Side-chain swaps in a nanobody against a cyanobacterial acyl carrier protein

Our target is an acyl carrier protein from Cyanobacteriota: MTQDPPNNTTNKSHHTAEEIQLWLLSNIATQMGIEPDEIDIREPLDTYGLDSVQAIILIKKAEKLLGFKLSPMLLWHYPTIASLAERLAEELATSESETFQI

Our starting nanobody, numbered straight along the chain rather than by an antibody scheme, is: EVQLLESGGGEVQPGGSLRLSCAASGFTSDVLLQSWYRQAPGKQREWVSTIFRSGYTQYAESVKGRFTISRDNAKNTLYLQMSSLRAEDTAVYYCARWTFYDSGTRRRNANVVWGQGTLVTVKP

Structure prediction before any mutation:
């Protein structure tokens, strides 16, 4: 048995968005050296000093989480944890629809 | 009070295997993410693996195919099965539990509990 438990196919958009929010927050806290409780999911991330290099790192980590490519422009359009997580959950749902097809 | 206790670290030969455990005790809030991190000397703590409340798992590229995260909810214990170990895996390994801190408003802050760490040494 080499496979993990059921992966992407058991997640729901709503449930995945909440987990993505926390996942993003945990990565930003670690990446930027900020205490987790000092991060507000509704604040623009550039408030915490996230520059374009840090943004690319974060997007690449999100690609690995979700299993598909993401636009590097996402943070410019969705600059808060809350908005980014919501958008990433939508991207995951679209990717899972493609997976369900033959 | 929530406490996390890692165990299973030690010295191992290259190509060997170890199984790390992280037993949790105390408060049993709704845990969304359980993760393993590691920190080699002189380096920043790096993410290794996460298991979500839903059971979804993810791995850092450097460990994919060699490490397996799992859990036993009845024992409130998180595991990391490590195989095909190499010198670059030498680090202190930490487990972490992530939840949202409920402030009673719509503001959502993270709360994280860390274990004390367990040393894994892969001998040359």
């Amino acid at each position: 048995m080499t496979q993990d438990p059921p992966n992407n196919t058991t997640n729901k958009s709503h449930h995945t968005a909440e987990e993505i929010q926390l996942w993003l927050l945990s990565n930003i806290a670690t990446q930027m050296g900020i205490e987790p409780d000092e991060i507000d999911i509704r604040e623009p991330l550039d408030t915490y000093g996230l520059d374009s290099v840090q943004a690319i790192i974060l997007i690449k980590k999100a690609e690995k989480l979700l299993g598909f490519k993401l636009s590097p422009m996402l943070l410019w359009h969705y600059p808060t944890i809350a908005s980014l997580a919501e958008r990433l959950a939508e991207e995951l749902a679209t990717s899972e629809s493609e997976t369900f097809q033959i | 009070e929530v406490q996390l206790l890692e165990s299973g670290g030690g010295e191992v030969q290259p190509g060997g295997s170890l199984r790390l455990s992280c037993a949790a005790s105390g408060f049993t809030s709704d845990v969304l993410l359980q993760s393993w991190y590691r920190q080699a000397p002189g380096k920043q703590r790096e993410w290794v693996s996460t298991i979500f409340r839903s059971g979804y798992t993810q791995y850092a590229e450097s460990v994919k195919g060699r490490f397996t995260i799992s859990r036993d909810n009845a024992k409130n214990t998180l595991y990391l099965q490590m195989s095909s170990l190499r010198a670059e895996d030498t680090a202190v390994y930490y487990c972490a539990r992530w939840t949202f801190y409920d402030s009673g408003t719509r503001r959502r802050n993270a709360n994280v509990v860390w274990g004390q760490g367990t040393l894994v040494t892969v001998k040359p």

Every structure here, and every gain, loss or tie, is a computed estimate rather than a measurement.

1. We begin by swapping the nanobody's Trp98 to Val and Asn109 to His, both in CDR3. Predicted binding is far weaker. Trp98 lies against target Leu22, Ser26 and Pro36, while Asn109 only grazes the target. Valine may be too small to cover that patch, but the variant has no reliable pose to check. The starting design remains the parent, our best design so far.

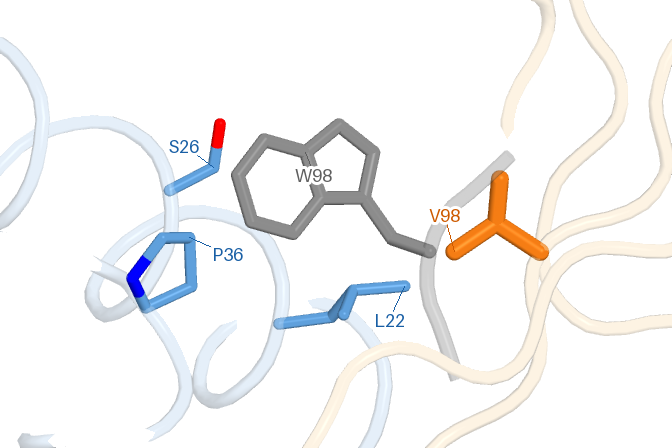
Trp98 to Val near target Leu22, Ser26 and Pro36, with the old side chain gray, the new one orange and target residues blue. Throughout, dashed lines are the polar contacts of just the one model drawn; a bond that most other predictions lack is treated as absent in the text.

2. Next we try Gln58 to Leu in CDR2 with Ala110 to Lys in CDR3. The calculation strongly disfavors the pair. In the parent, Gln58 touches target Leu65, and Ala110 sits against target Leu25 and Pro36. A long, charged lysine plausibly suits that nonpolar spot poorly, though the new contacts cannot be placed with confidence.

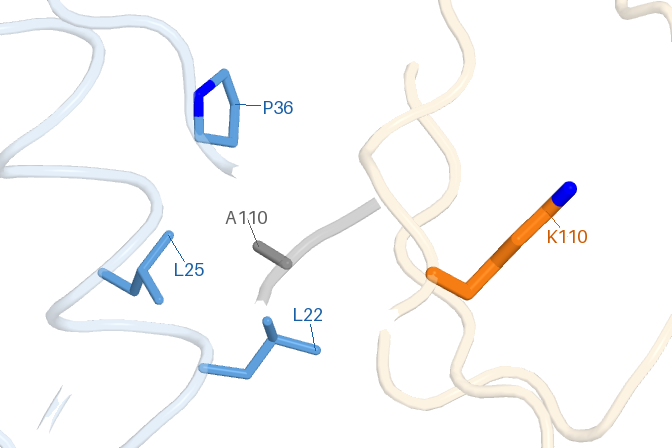
Ala110 to Lys, overlaid on the parent's pose, near target Leu22, Leu25 and Pro36.

3. Arg107 to Trp with Arg108 to Val is expected to hurt badly. The parent's Arg107 rests on target Asp40, and its Arg108 forms a salt bridge with target Glu18 while touching Ile41. Removing two positive charges beside acidic residues could be the cost, but we have no dependable model of the variant.

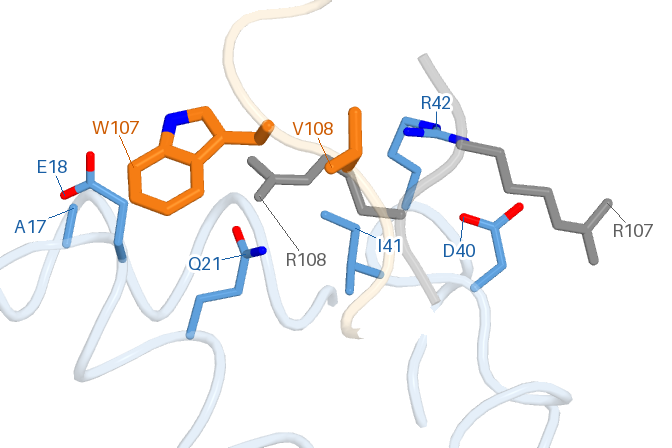
Arg107 to Trp and Arg108 to Val, near target Glu18, Asp40, Ile41 and Arg42.

4. Now we swap Arg53 to Ser in CDR2 and Ala110 to Pro. Predicted binding is much stronger, and this becomes the parent. Position 53 gives up a salt bridge to target Glu18, keeps its backbone hydrogen bond to Glu19 and adds a second bond to that residue. Pro110 stays on target Leu25 and trades Pro36 for Ile41; its compact ring may fit these nonpolar residues while stiffening the loop. The pose shifts, bringing the nanobody's Trp98 onto target Leu25 and costing its Ser54 and Tyr56 their hydrogen bonds. We cannot credit either swap alone.

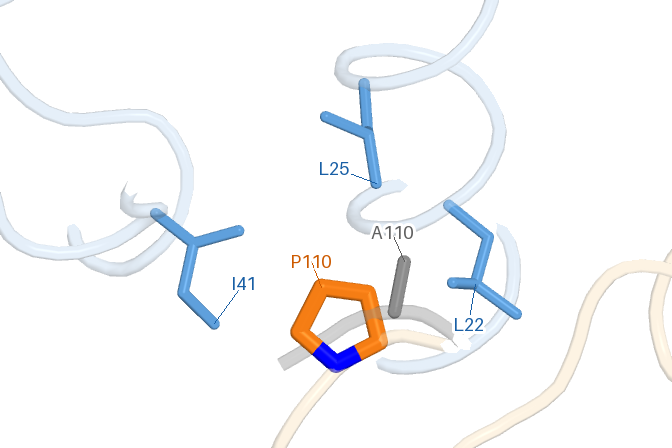
Ala110 to Pro near target Leu22, Leu25 and Ile41, with the old binder overlaid on the new pose.

5. On that parent we make Tyr56 to Phe and Thr99 to Gly. The calculation favors them, and both are carried forward. Tyr56 touches target His15 and Leu65, whereas Phe56 keeps only Leu65, a natural partner for a nonpolar ring. Position 99 just brushes target Leu22 either way. The benefit may come from another shift in pose: the nanobody's Val31 meets target Glu18 and Glu19, and its Asn109 hydrogen-bonds to the backbone of target Ile39, although its Ser53 loses the extra bond.

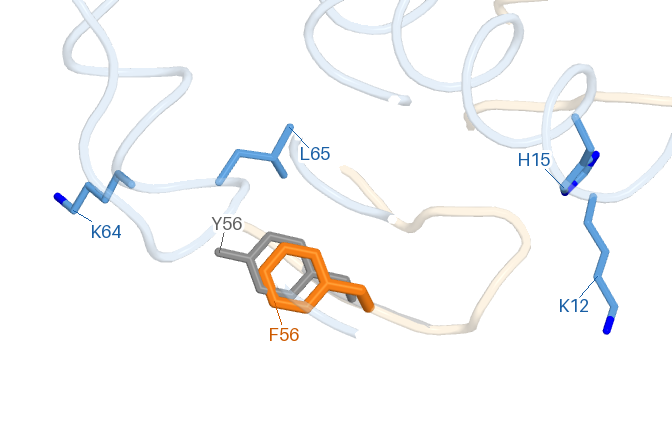
Tyr56 to Phe near target Lys12, His15, Lys64 and Leu65.

6. Phe52 to Gly with Arg108 to Asn leaves predicted binding about the same, so we keep the parent. Glycine gives up the ring's packing against target Glu19, Trp23 and Leu65. Asn108 loses the salt bridge to target Glu18 and a backbone hydrogen bond to Arg42. Neighbors may compensate, since the nanobody's Phe56 now reaches target Glu19 and Trp23, and its Ser54 bonds to that same glutamate.

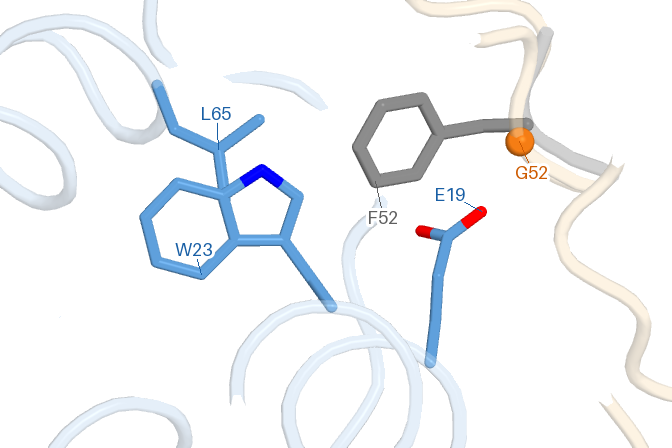
Phe52 to Gly near target Glu19, Trp23 and Leu65.

7. This step pairs Arg108 to Gln with Asn111 to Tyr, and it is expected to hurt a great deal. Gln108 loses the arginine's polar contacts, Tyr111 leaves target Asp37, and the nanobody's Asn109 loses its hydrogen bonds to the backbone of target Ile39 and Ile41. Since step 6 tolerates losing the arginine, I suspect the tyrosine and the disturbed loop.

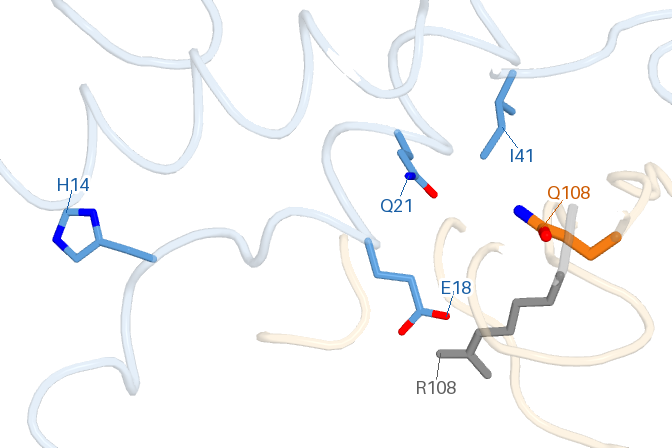
Arg108 to Gln near target His14, Glu18, Gln21 and Ile41.

8. With Phe100 to Tyr and Pro110 to Tyr, predicted binding is much weaker. The parent's Phe100 lies on target Glu18 and Leu22, but Tyr100 finds no lasting contact. Tyr110 takes over those two target residues, hydrogen-bonding to Glu18, and abandons Leu25 and Ile41. The pose shifts, perhaps because the larger ring cannot fit where proline sits.

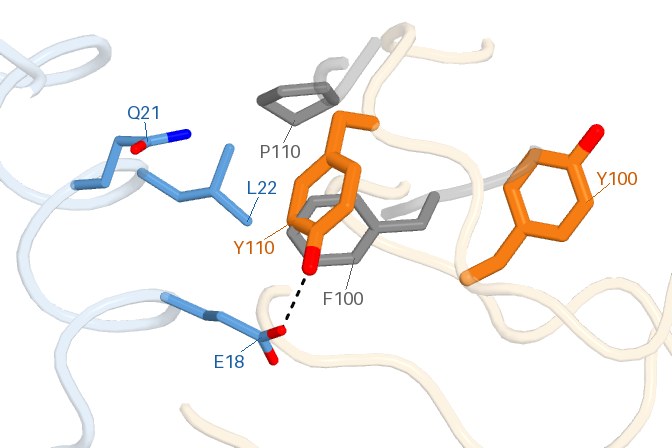
Phe100 to Tyr and Pro110 to Tyr near target Glu18, Gln21 and Leu22, with the old binder overlaid on the new pose.

9. Phe52 to Tyr with Gly99 to Met is heavily disfavored by the calculation. Tyr52 keeps target Glu19, Trp23 and Leu65 and adds His15, while Met99, like the glycine, hardly reaches target Leu22. The contacts do not explain this loss.

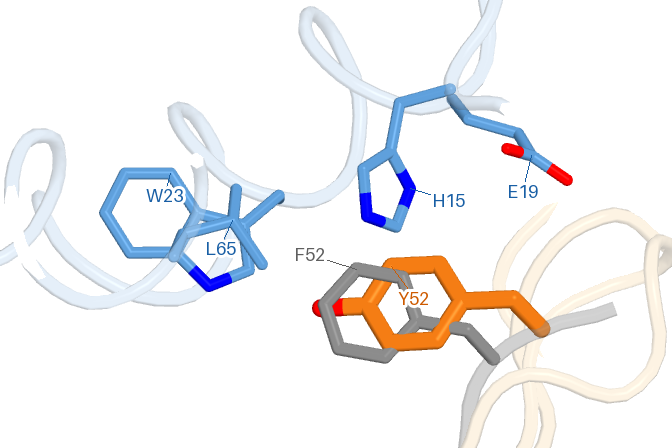
Phe52 to Tyr near target His15, Glu19, Trp23 and Leu65.

10. We return to Phe100 to Tyr, now with Arg108 to Leu. Predicted binding falls sharply, and no trustworthy pose emerges. At stake are the ring's packing on target Glu18 and Leu22 and the arginine's salt bridge. Tyr100 appears in two large losses, which hints that its hydroxyl is unwelcome, though neither step isolates it.

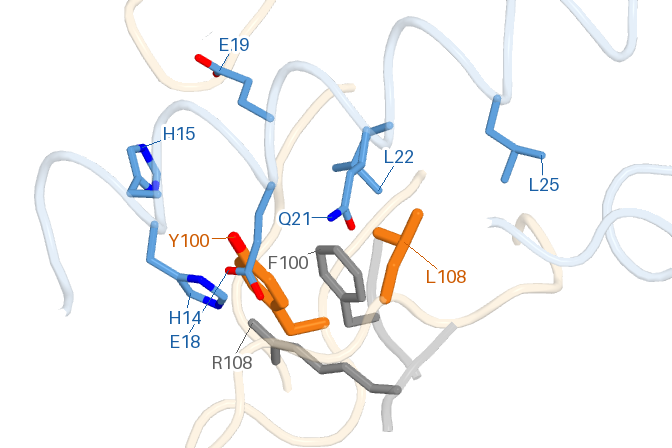
Phe100 to Tyr and Arg108 to Leu, overlaid on the parent's pose, near target Glu18, Gln21 and Leu22.

11. Here we swap Phe100 to Val and Asn109 to Phe, a pair the calculation strongly disfavors. The smaller Val100 keeps target Glu18 but loses Leu22, which also slips away from the nanobody's Pro110 as the pose shifts. A phenylalanine side chain cannot replace the asparagine's hydrogen bonds to the backbone of target Ile39 and Ile41, and Phe109 holds no stable contact. Either loss could matter.

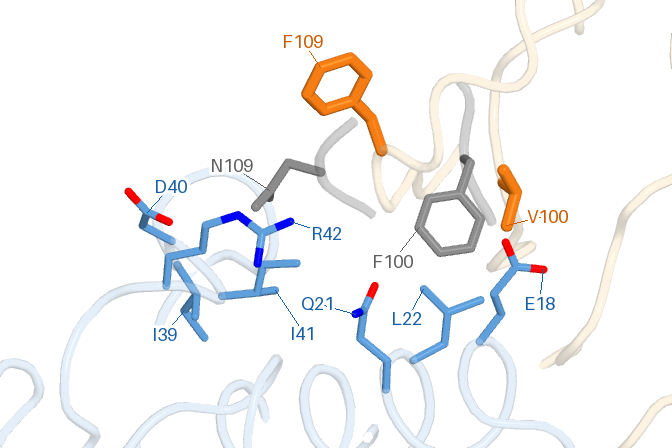
Phe100 to Val and Asn109 to Phe, near target Glu18, Leu22, Ile39 and Ile41.

12. Pro110 to Ile with Asn111 to Asp is expected to hurt severely. In the parent, Pro110 nestles against target Leu22, Leu25 and Ile41, and Asn111 touches target Asp37. Isoleucine lacks proline's backbone constraint, and the new aspartate might repel the target's, but the variant's pose is too uncertain to confirm either idea.

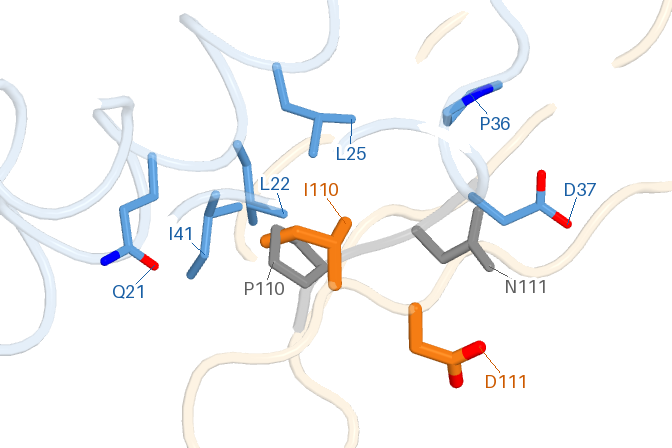
Pro110 to Ile and Asn111 to Asp, near target Leu22, Leu25, Asp37 and Ile41.

13. Now take Leu33 to Asp in CDR1, with Trp98 to Tyr. Predicted binding is far weaker, and the nanobody adopts a different pose. Leu33 covers target Leu22 and Trp23, whereas Asp33 hydrogen-bonds to target Ser26 instead. Tyr98 keeps target Leu25, Ser26 and Pro36 but also loses Leu22. A new hydrogen bond seems poor payment for that hydrophobic packing.

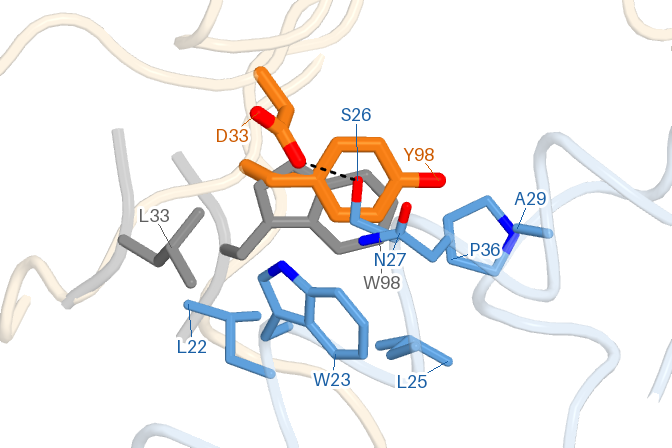
Leu33 to Asp and Trp98 to Tyr, near target Leu22, Trp23, Leu25, Ser26 and Pro36.

14. Ser53 to Asp with Trp98 to Gln is strongly disfavored by the calculation. Asp53 loses the backbone hydrogen bond to target Glu19, possibly through charge repulsion. In a shifted pose, Gln98 touches target Leu22 and bonds to its backbone, but lets go of Leu25, Ser26 and Pro36. As in steps 1 and 13, a smaller residue seems unable to match the tryptophan's broad face.

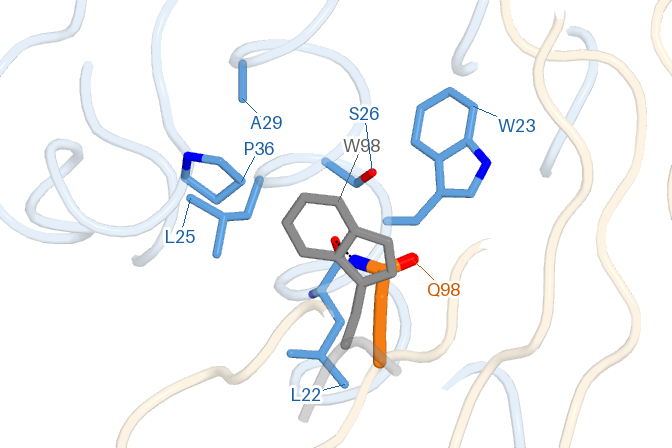
Trp98 to Gln near target Leu22, Leu25, Ser26 and Pro36.

15. We swap Asp30 to Lys and Asn109 to His, and predicted binding is much weaker. Lys30 turns a like-charge encounter with target Glu18 into a salt bridge. His109, however, loses the hydrogen bonds to the backbone of target Ile39 and Ile41, and the pose shifts much as in step 11. That resemblance suggests that losing Asn109 outweighs any benefit from the new charge pair.

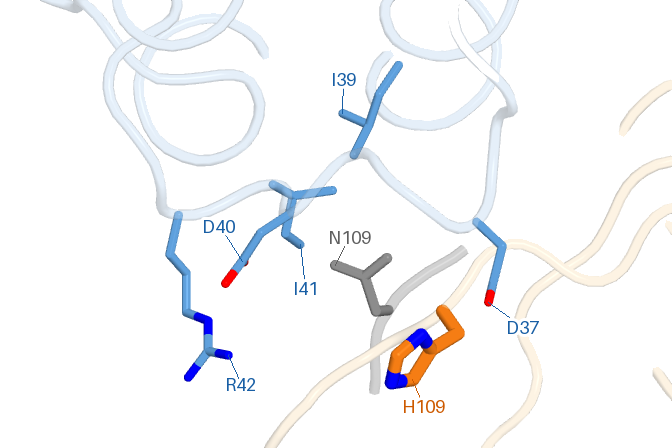
Asn109 to His near target Asp37, Ile39, Asp40, Ile41 and Arg42.

16. Asn111 to Tyr, this time with Val112 to Met, is expected to hurt greatly. Met112 keeps the valine's contact with target Pro36, but Tyr111 again leaves target Asp37. Farther away, the nanobody's Val31 comes off target Glu18 and Glu19, its Leu32 moves in, and its Ser53 loses the backbone bond. Together with step 7, this points toward a poor fit for tyrosine at 111.

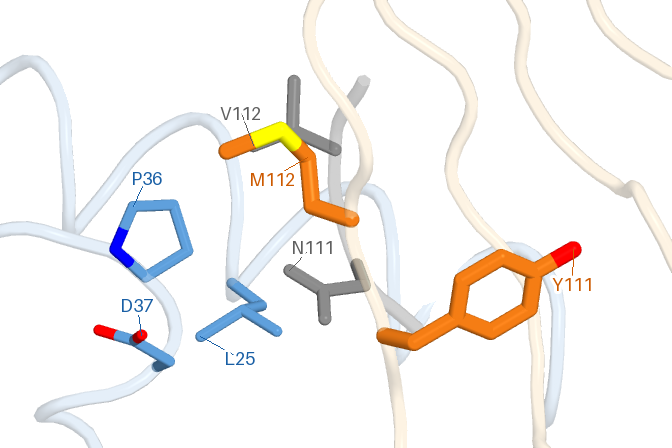
Asn111 to Tyr and Val112 to Met, near target Leu25, Pro36 and Asp37.

17. Leu32 to Asn with Arg108 to Lys comes out roughly neutral in the calculation, and the parent stays. Position 32 only skims the target before and after. Lys108 keeps the positive charge and the salt bridge to target Glu18, though not the backbone bond to Arg42, so little of importance seems to change.

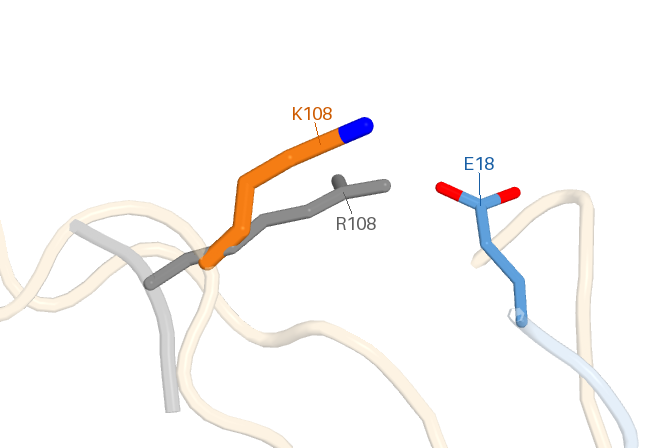
Arg108 to Lys near target Glu18, with the old binder overlaid on the new pose.

Our best design is therefore the one from step 5, carrying Arg53 to Ser, Tyr56 to Phe, Thr99 to Gly and Ala110 to Pro: EVQLLESGGGEVQPGGSLRLSCAASGFTSDVLLQSWYRQAPGKQREWVSTIFSSGFTQYAESVKGRFTISRDNAKNTLYLQMSSLRAEDTAVYYCARWGFYDSGTRRRNPNVVWGQGTLVTVKP

Its predicted binding is far stronger than the starting design's, and its modelled interface is moderately confident.

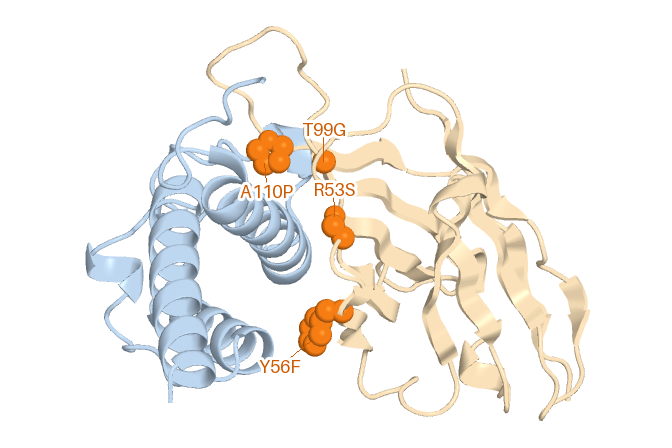
The final complex, with the target pale blue, the nanobody pale orange and the side chains that differ from the start as orange spheres.

So what does this target want? Every swap comes paired, so preferences at single positions are inferences. The predictions favor hydrophobic cover for the target helix bearing Leu22, Trp23 and Leu25. The nanobody supplies it with leucine at 33, a broad tryptophan at 98, phenylalanine at 100 and a compact proline at 110, while its Phe56 covers target Leu65 nearby.

Around that core, they favor small polar side chains: Ser53 at target Glu19, Asn109 at the backbone of target Ile39 and Ile41, and Asn111 beside target Asp37. Either arginine or lysine at 108 can pair with target Glu18, though one variant loses both that bridge and the Phe52 ring at no clear predicted cost.

The predictions disfavor designs that shrink Trp98, replace Phe100, put acids at 33, 53 or 111, or crowd 109 through 111 with larger side chains. In these models, an added hydrogen bond or salt bridge does not rescue a design that loses the fit of its CDR3 loop.